# Substitutions in a minibinder against a Clostridium DUF1492 protein

The target is a DUF1492 domain-containing protein from Clostridium sp., possibly one domain of it.

Target sequence: MTYQEKVKFLKRYQQIDMEINQLLLEKSEIFALGTKITPTYSNMPKGTGTSDKVQSTIEKLEAQENKINQKVDLLYKVKEDIEKTLYTVKDDTLRVLLRYRYINGLTWEKIAVNMHYTYQWVCKLHGEALRKLRVDSN

Starting binder: MSEEEKEEIIKLLVIIVVFNSADNIYVIIKREKLKNSDFDGDENYSEEAIEELREKIKEDVEESIEKLIEKIEEVLKAD

This is the structural model for those sequences.
């Protein structure tokens, strides 16, 4: 795999995690719109109730939660795949660096502080880590 | 809106908030588990990580309760 392909593979965890955030925002919107209480009496047939709208909202929320659960399951799978790939890098320091960047989401500056390295040294080690990384059948 | 209709709507709103909050908490917990676990599934939560988890859950629950109260007030004021 190329350098860019390895980075895309490692960023998969963060990408799915952001997708879960978007699904949660959509869920919040479903709740807000579906629980809006605005009875209208002019020109409306009798018998249309807010409770029917709220019950419909429960169904929409359940469907959205199923989508979220599917993405969380995928996040678990992708994390497992990334962790297996990190074991192809035998150096513990390089593995910690990759985990800081791609799982914990730390900036290069924070990684440098945490590992007691210069920013430039962290960038060099990142390049070395990617060169040693072997991504199978991908 | 009759008092019976108001009571039924409030019951449904409470049910919705309870389900939504429980699901949100479960998702929060599952995502934090992934951030604090190793390949072998060993979980290592620092005291700071546990406090962060507690605050995320607390904030989510508080927001849900505030929204529920707002919706209940709208129902009580409805004609």
């Amino acid at each position: 795999m190329t350098y860019q392909e390895k980075v895309k593979f490692l960023k998969r965890y963060q990408q799915i995690d952001m997708e879960i955030n978007q699904l949660l925002l959509e869920k919040s919107e479903i709740f807000a719109l579906g629980t809006k209480i605005t009875p209208t009496y002019s020109n409306m047939p009798k018998g249309t109730g807010t409770s029917d709208k709220v019950q419909s909202t429960i169904e929409k929320l359940e469907a959205q939660e199923n989508k979220i659960n599917q993405k969380v399951d995928l996040l678990y799978k992708v994390k497992e795949d990334i962790e297996k790939t990190l074991y192809t890098v035998k150096d513990d320091t390089l593995r910690v660096l990759l985990r800081y960047r791609y799982i914990n989401g730390l900036t290069w500056e924070k990684i440098a502080v945490n590992m007691h390295y210069t920013y430039q040294w962290v960038c060099k080690l990142h390049g070395e880590a990617l060169r040693k990384l072997r991504v199978d059948s991908n | 809106m009759s008092e019976e209709e108001k009571e039924e709507i409030i019951k449904l709103l409470v049910i919705i908030v309870v389900f939504n909050s429980a699901d949100n908490i479960y998702v929060i917990i599952k995502r934090e588990k992934l951030k604090n676990s190793d390949f072998d599934g060993d979980e290592n939560y620092s005291e700071e990580a546990i406090e962060e988890l507690r605050e995320k859950i607390k904030e989510d629950v508080e927001e849900s309760i505030e929204k529920l109260i707002e919706k209940i007030e709208e129902v009580l004021k409805a004609d």

All structures and outcomes here are computed predictions, not measurements.

## K30F

Q: What happens with K30F, in the binder's first helix?

A: The variant comes out far behind the starting design in the prediction. K30 lies against target V72 and Y76, forms a salt bridge with D73 and hydrogen-bonds to Y76 through its backbone. With phenylalanine, the complex has no reliable placement. A rigid ring probably cannot follow lysine's flexible path.

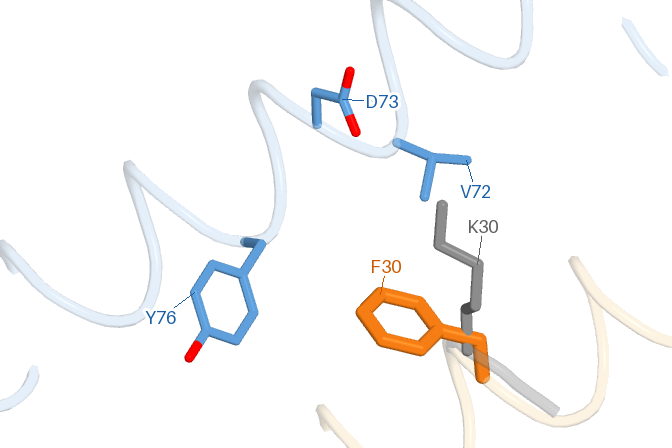
K30F beside target V72, D73 and Y76, with the old side chain gray, the new one orange and target residues blue. Throughout, dashed lines are the polar contacts of just the one model drawn; the description keeps to bonds found in a majority of the models.

## M1W

Q: How does M1W, at the binder's N-terminus, fare?

A: It falls far behind in the prediction. M1 only grazes target Y41, yet tryptophan leaves the binder's position uncertain. So light a contact does not explain the loss.

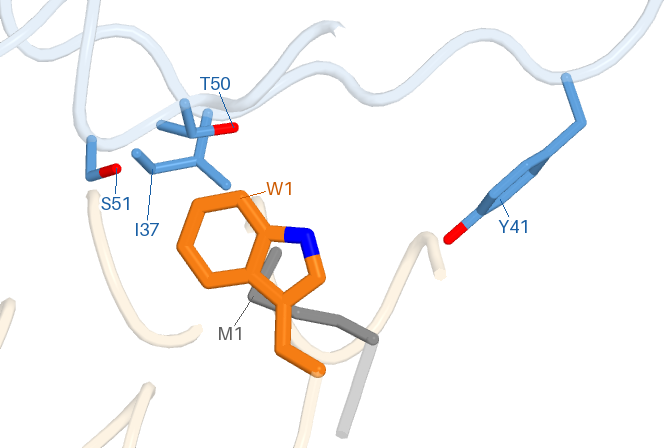
M1W, with the variant laid onto the earlier design's pose, near target I37, Y41, T50 and S51.

## K35L/V75A

Q: What follows from K35L/V75A, one substitution in each binder helix?

A: The prediction puts the pair far behind. K35 brushes target Y13 and N104, while V75 rests on target I37. The variant yields no dependable pose. Removing a charge or shrinking a hydrophobic contact could each be responsible.

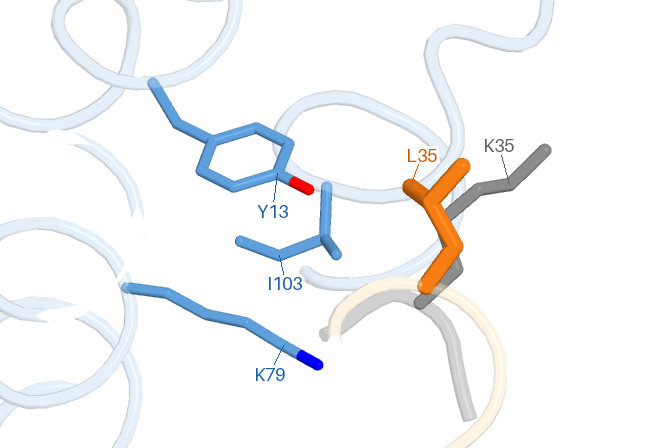
K35L near target Y13, K79 and I103.

## N20Q

Q: What does N20Q do in the first helix?

A: It comes out far behind in the prediction. Binder N20 only just reaches target K27, and with glutamine no convincing complex emerges. The amide is the same but one carbon farther out, so length may matter here.

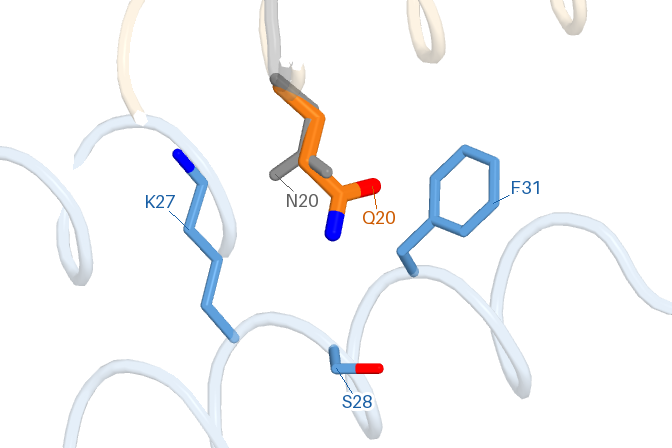
N20Q near target K27, S28 and F31.

## V27T/R31T

Q: How does the first helix take V27T/R31T?

A: This variant lands far behind in the prediction, and the starting design remains the incumbent. Binder V27 sits against target I68. Binder R31 forms a salt bridge with target D17, hydrogen-bonds to its backbone and to N21, and lies along I20. The double substitution has no trustworthy pose. Threonine makes position 27 more polar and is too short to replace arginine's network, but these effects cannot be separated.

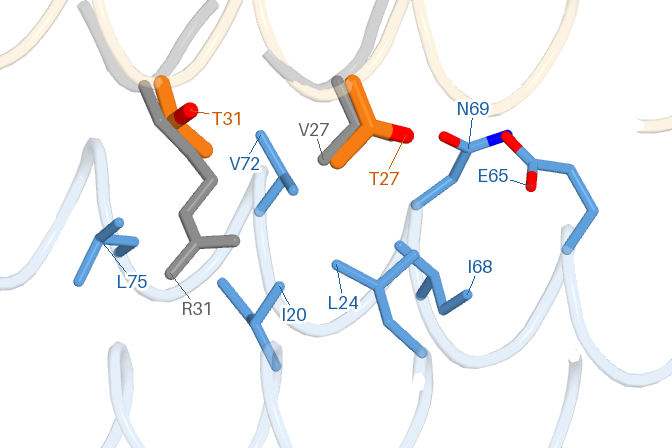
V27T/R31T near target I20, L24, I68 and V72.

## L12M

Q: Where does L12M, early in the first helix, leave the design?

A: It comes out level in the prediction and is not kept. Leucine and methionine both rest on target V54, which seems to accept either hydrophobic shape.

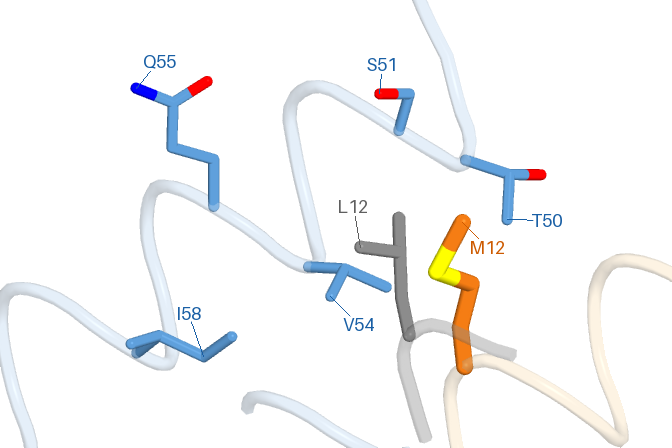
L12M near target T50, V54 and I58.

## D23F

Q: What is the effect of D23F, midway along the first helix?

A: The variant comes out far ahead in the prediction and becomes the incumbent. Binder D23 presses against target E65, putting two negative charges together. F23 instead nestles against target K27, E65, I68 and N69. The gain probably combines relief from repulsion with broader packing, since the carbon stretches of polar side chains can also support a ring. It comes despite binder I9 losing target T50, and binder L12 and I16 losing V54.

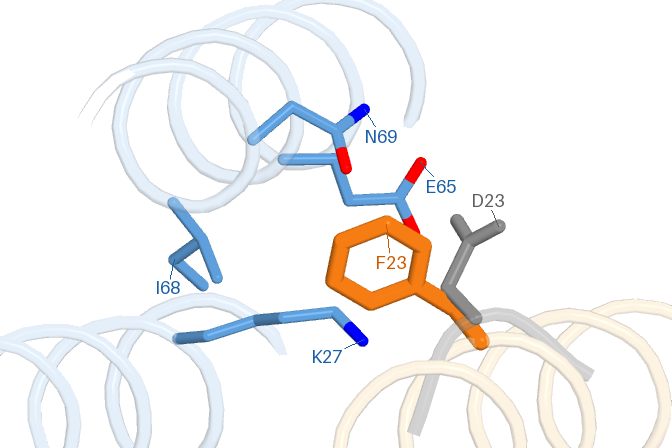
D23F among target K27, E65, I68 and N69.

## K30I

Q: How does K30I compare with the incumbent, which now carries F23?

A: It comes out behind in the prediction. In the incumbent, K30 lacks the D73 salt bridge but retains its packing on target V72 and Y76 and its backbone bond to Y76. Isoleucine merely skims V72, and binder V27 loses target I68. Contacts gained by binder I9, L12 and I16 do not compensate. Lysine's reach seems to count for more than hydrophobicity.

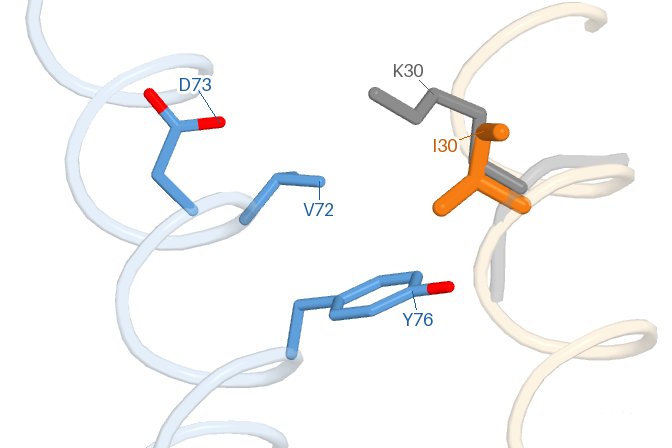
K30I beside target V72, D73 and Y76.

## N20D

Q: What does N20D change in the first helix?

A: The prediction places it level, so the incumbent stays. With F23 present, binder N20 hydrogen-bonds to target K27 through both side chain and backbone. Aspartate keeps the backbone bond and forms a salt bridge, while binder S37 gains a backbone bond to target R99. A short neutral partner apparently serves K27 as well as an acidic one.

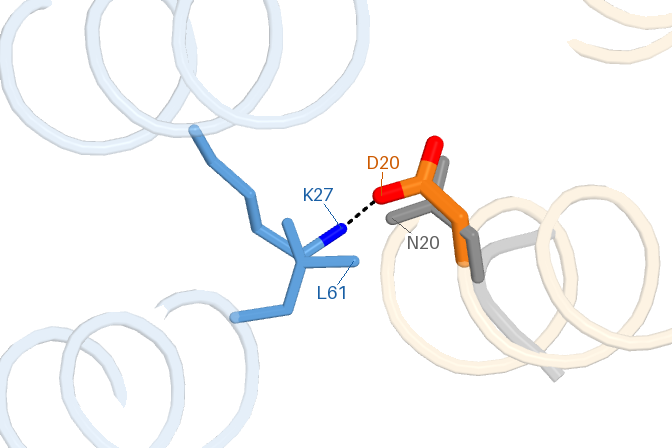
N20D near target K27 and L61.

## V27I

Q: What comes of V27I, on the same helix?

A: It draws level in the prediction and is set aside. Isoleucine keeps valine's contact with target I68 and extends to V72, and binder L12 regains target V54. There is room for another carbon, but no evident reward.

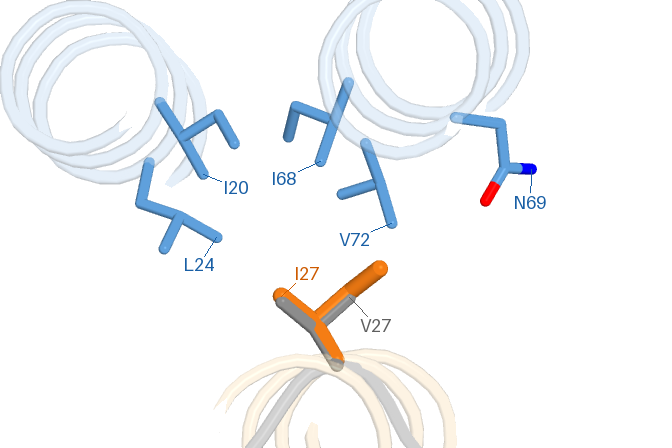
V27I near target L24, I68 and V72.

## K30A

Q: How does K30A fare in the first helix?

A: This substitution falls far behind in the prediction. Alanine hardly reaches target V72 and Y76, and the backbone bond to Y76 disappears. Binder K67 and K71 also lose hydrogen bonds to target S28, A32 and T35, although binder I9, L12 and N20 gain packing. With phenylalanine and isoleucine also behind, position 30 seems to need both length and flexibility.

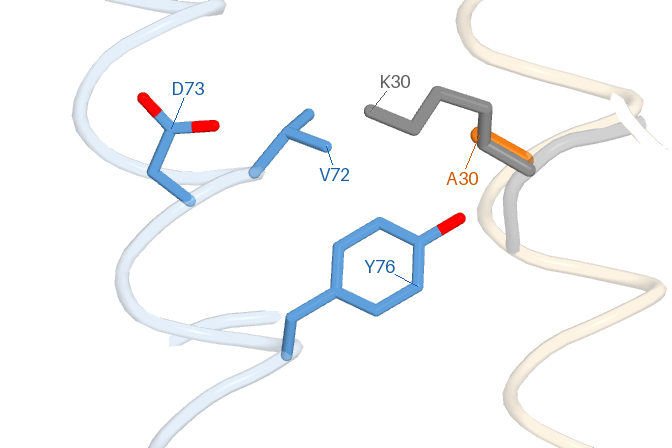
K30A beside target V72, D73 and Y76.

## I16W/K71W

Q: What happens when I16W/K71W puts a tryptophan on each helix?

A: The pair comes out behind in the prediction. W16 keeps isoleucine's contact with target F31 and adds T57 and I58. W71 retains lysine's packing and hydrogen bond with target T35 and adds F31, but loses the bond to the A32 backbone. Binder V75 also leaves target I37. The extra bulk may disturb the fit nearby, though neither ring can be blamed alone.

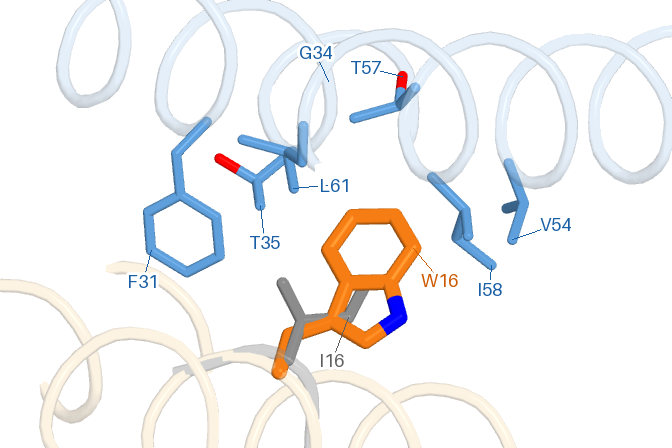
I16W near target F31, T57 and I58.

## R31W/L34M

Q: How does R31W/L34M, late in the first helix, compare?

A: It ends up far behind in the prediction. Binder R31 engages target D17, I20 and N21, while L34 fits among target Y13, L75, Y76 and K79, with a backbone bond to K79. The variant cannot be placed with confidence. Tryptophan cannot form arginine's salt bridge, and methionine may fit differently. Both variants that replace R31 trail badly, but each carries a second substitution.

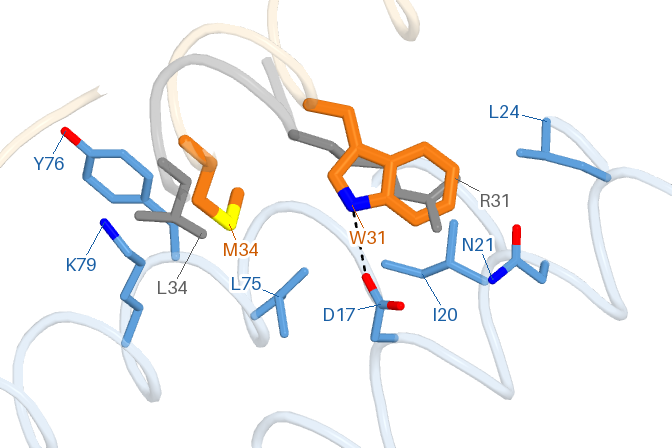
R31W/L34M near target D17, I20, N21, L75, Y76 and K79.

## A78I

Q: What does A78I do near the binder's C-terminus?

A: It comes out even in the prediction and is not carried forward. Isoleucine turns alanine's glancing contact with target I37 into real packing, and binder L12 regains target V54. Added contact at this edge appears to matter little.

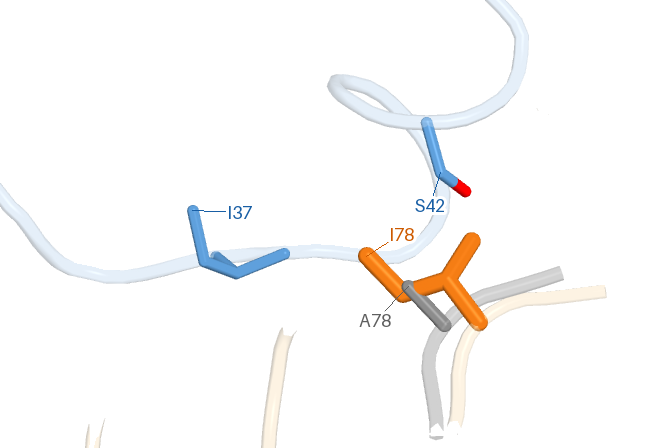
A78I near target I37 and S42.

## Y26K

Q: Where does Y26K, in the first helix, stand against the incumbent?

A: The prediction puts it behind. Y26 only brushes target N69, and lysine finds no lasting partner. Elsewhere, binder K30 loses its packing on target Y76, and binder K67 and K71 lose bonds to target S28 and A32, while binder I9, L12 and I16 gain contacts. Tyrosine may help indirectly, by positioning its neighbours.

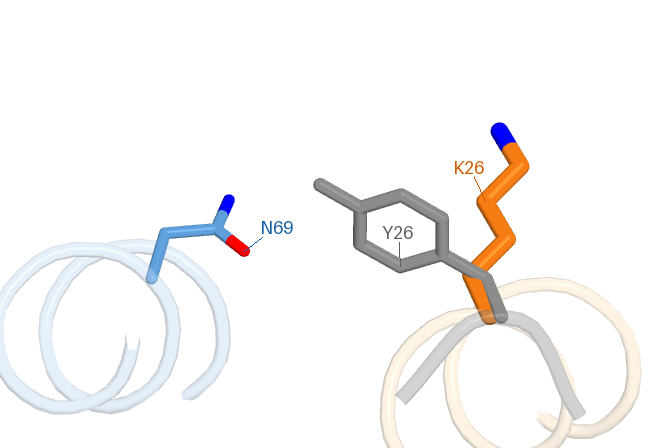
Y26K near target N69.

## S37T/D60Q

Q: What results from S37T/D60Q, in the binder's connecting loop and second helix?

A: The variant comes out ahead in the prediction and becomes the incumbent, carrying F23 with it. S37 at this stage scarcely touches target K79 and E83. T37 makes a backbone hydrogen bond to K79, restoring one seen in the starting design. Position 60 has no stable target contact with either residue. Branched threonine may steady the loop, or removing an acidic charge may help, but neither substitution is tested alone.

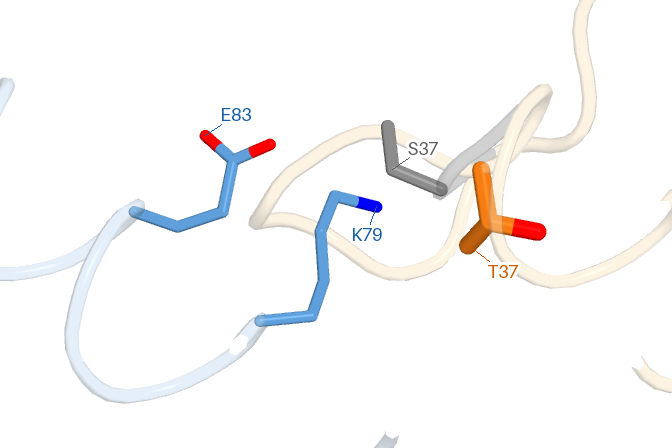
S37T near target K79 and E83.

## E8K

Q: What does the charge reversal E8K do in the first helix?

A: It finishes level in the prediction, leaving the incumbent in place. Neither glutamate nor lysine makes a persistent target contact, which probably explains the tolerance.

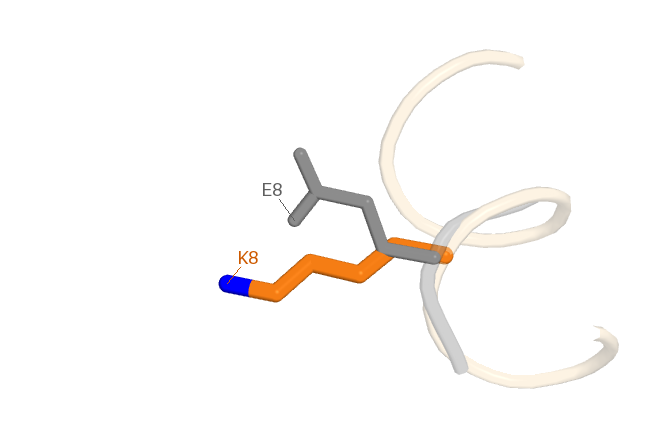
E8K, with no target residue close enough to be drawn.

## N24A/K33V

Q: How does the first helix respond to N24A/K33V?

A: This pair slips behind in the prediction. Binder N24 hydrogen-bonds to target K27, whereas alanine holds no contact. At position 33, lysine and valine alike only graze target Y76. The missing bond is a plausible cause, although valine's weaker preference for helices could contribute.

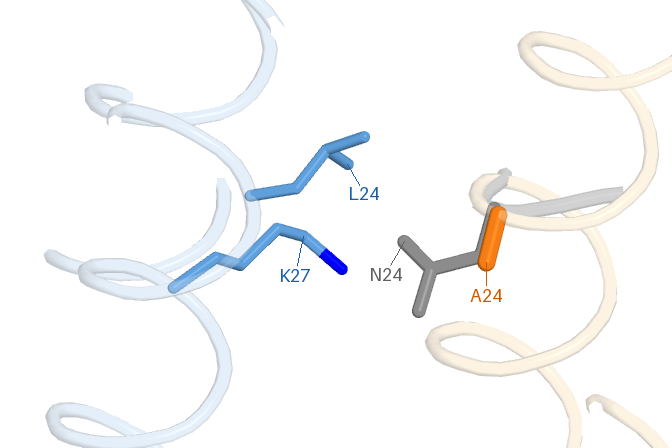
N24A near target L24 and K27.

## N20K

Q: What is the outcome of N20K, in the same helix?

A: It comes out far behind in the prediction. Binder N20 hydrogen-bonds to target K27, and lysine in its place leaves no credible pose. Repulsion between the two lysines is possible, but neutral glutamine also trails badly while aspartate is tolerated. Excess length fits all three results.

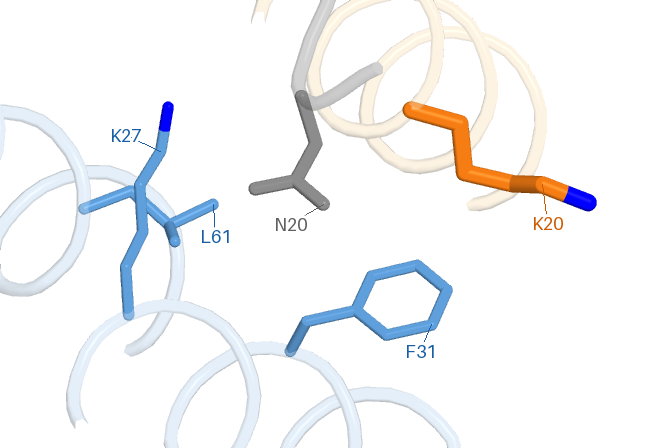
N20K near target K27, F31 and L61.

## The resulting design and what the target favors

The best design carries D23F/S37T/D60Q. It comes out far ahead of the starting design in the prediction, with a confidently modelled interface.

Final binder: MSEEEKEEIIKLLVIIVVFNSAFNIYVIIKREKLKNTDFDGDENYSEEAIEELREKIKEQVEESIEKLIEKIEEVLKAD

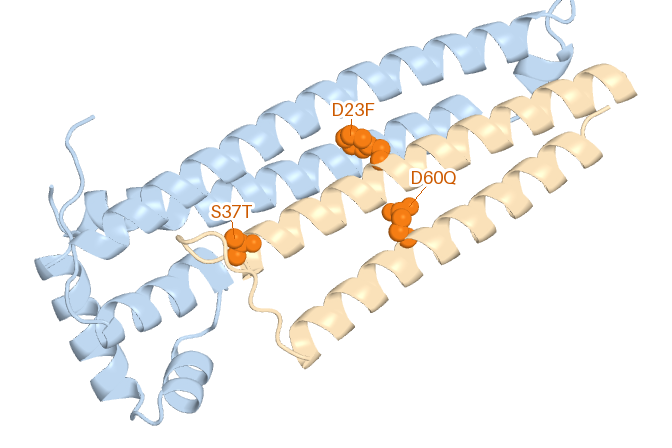
The whole final complex, with the target pale blue, the binder pale orange and side chains that differ from the start as orange spheres.

The predictions favor a binder whose first helix carries most of the interface. The clearest gain is phenylalanine at position 23, against target K27, E65, I68 and N69. Position 20 suits a short partner for target K27, asparagine or aspartate, and binder N24 supplies another hydrogen bond to it. Position 27 accepts valine or isoleucine against target I68. Position 30 favors long, flexible lysine across target V72 and Y76, and Y26 is worth keeping despite its light contact.

Binder R31, paired with target D17 and N21, and L34, among target Y13, L75, Y76 and K79, also look important, though the evidence comes only from double substitutions. The same caution applies to N24 and to T37, whose backbone bonds to target K79 and whose benefit is seen only with Q60.

Further modelled packing comes from binder I9, L12, L13, I16 and V17 along target T50, V54, T35 and F31, and from binder F39 against target E83, K84 and Y87. On the second helix, K71 meets target T35 and V75 meets target I37.

The predictions disfavor an acidic residue facing target E65, longer side chains at position 20, short or rigid ones at position 30, and tryptophan at position 1 or at 16 and 71 together. Extra contact alone is no guarantee of stronger predicted binding.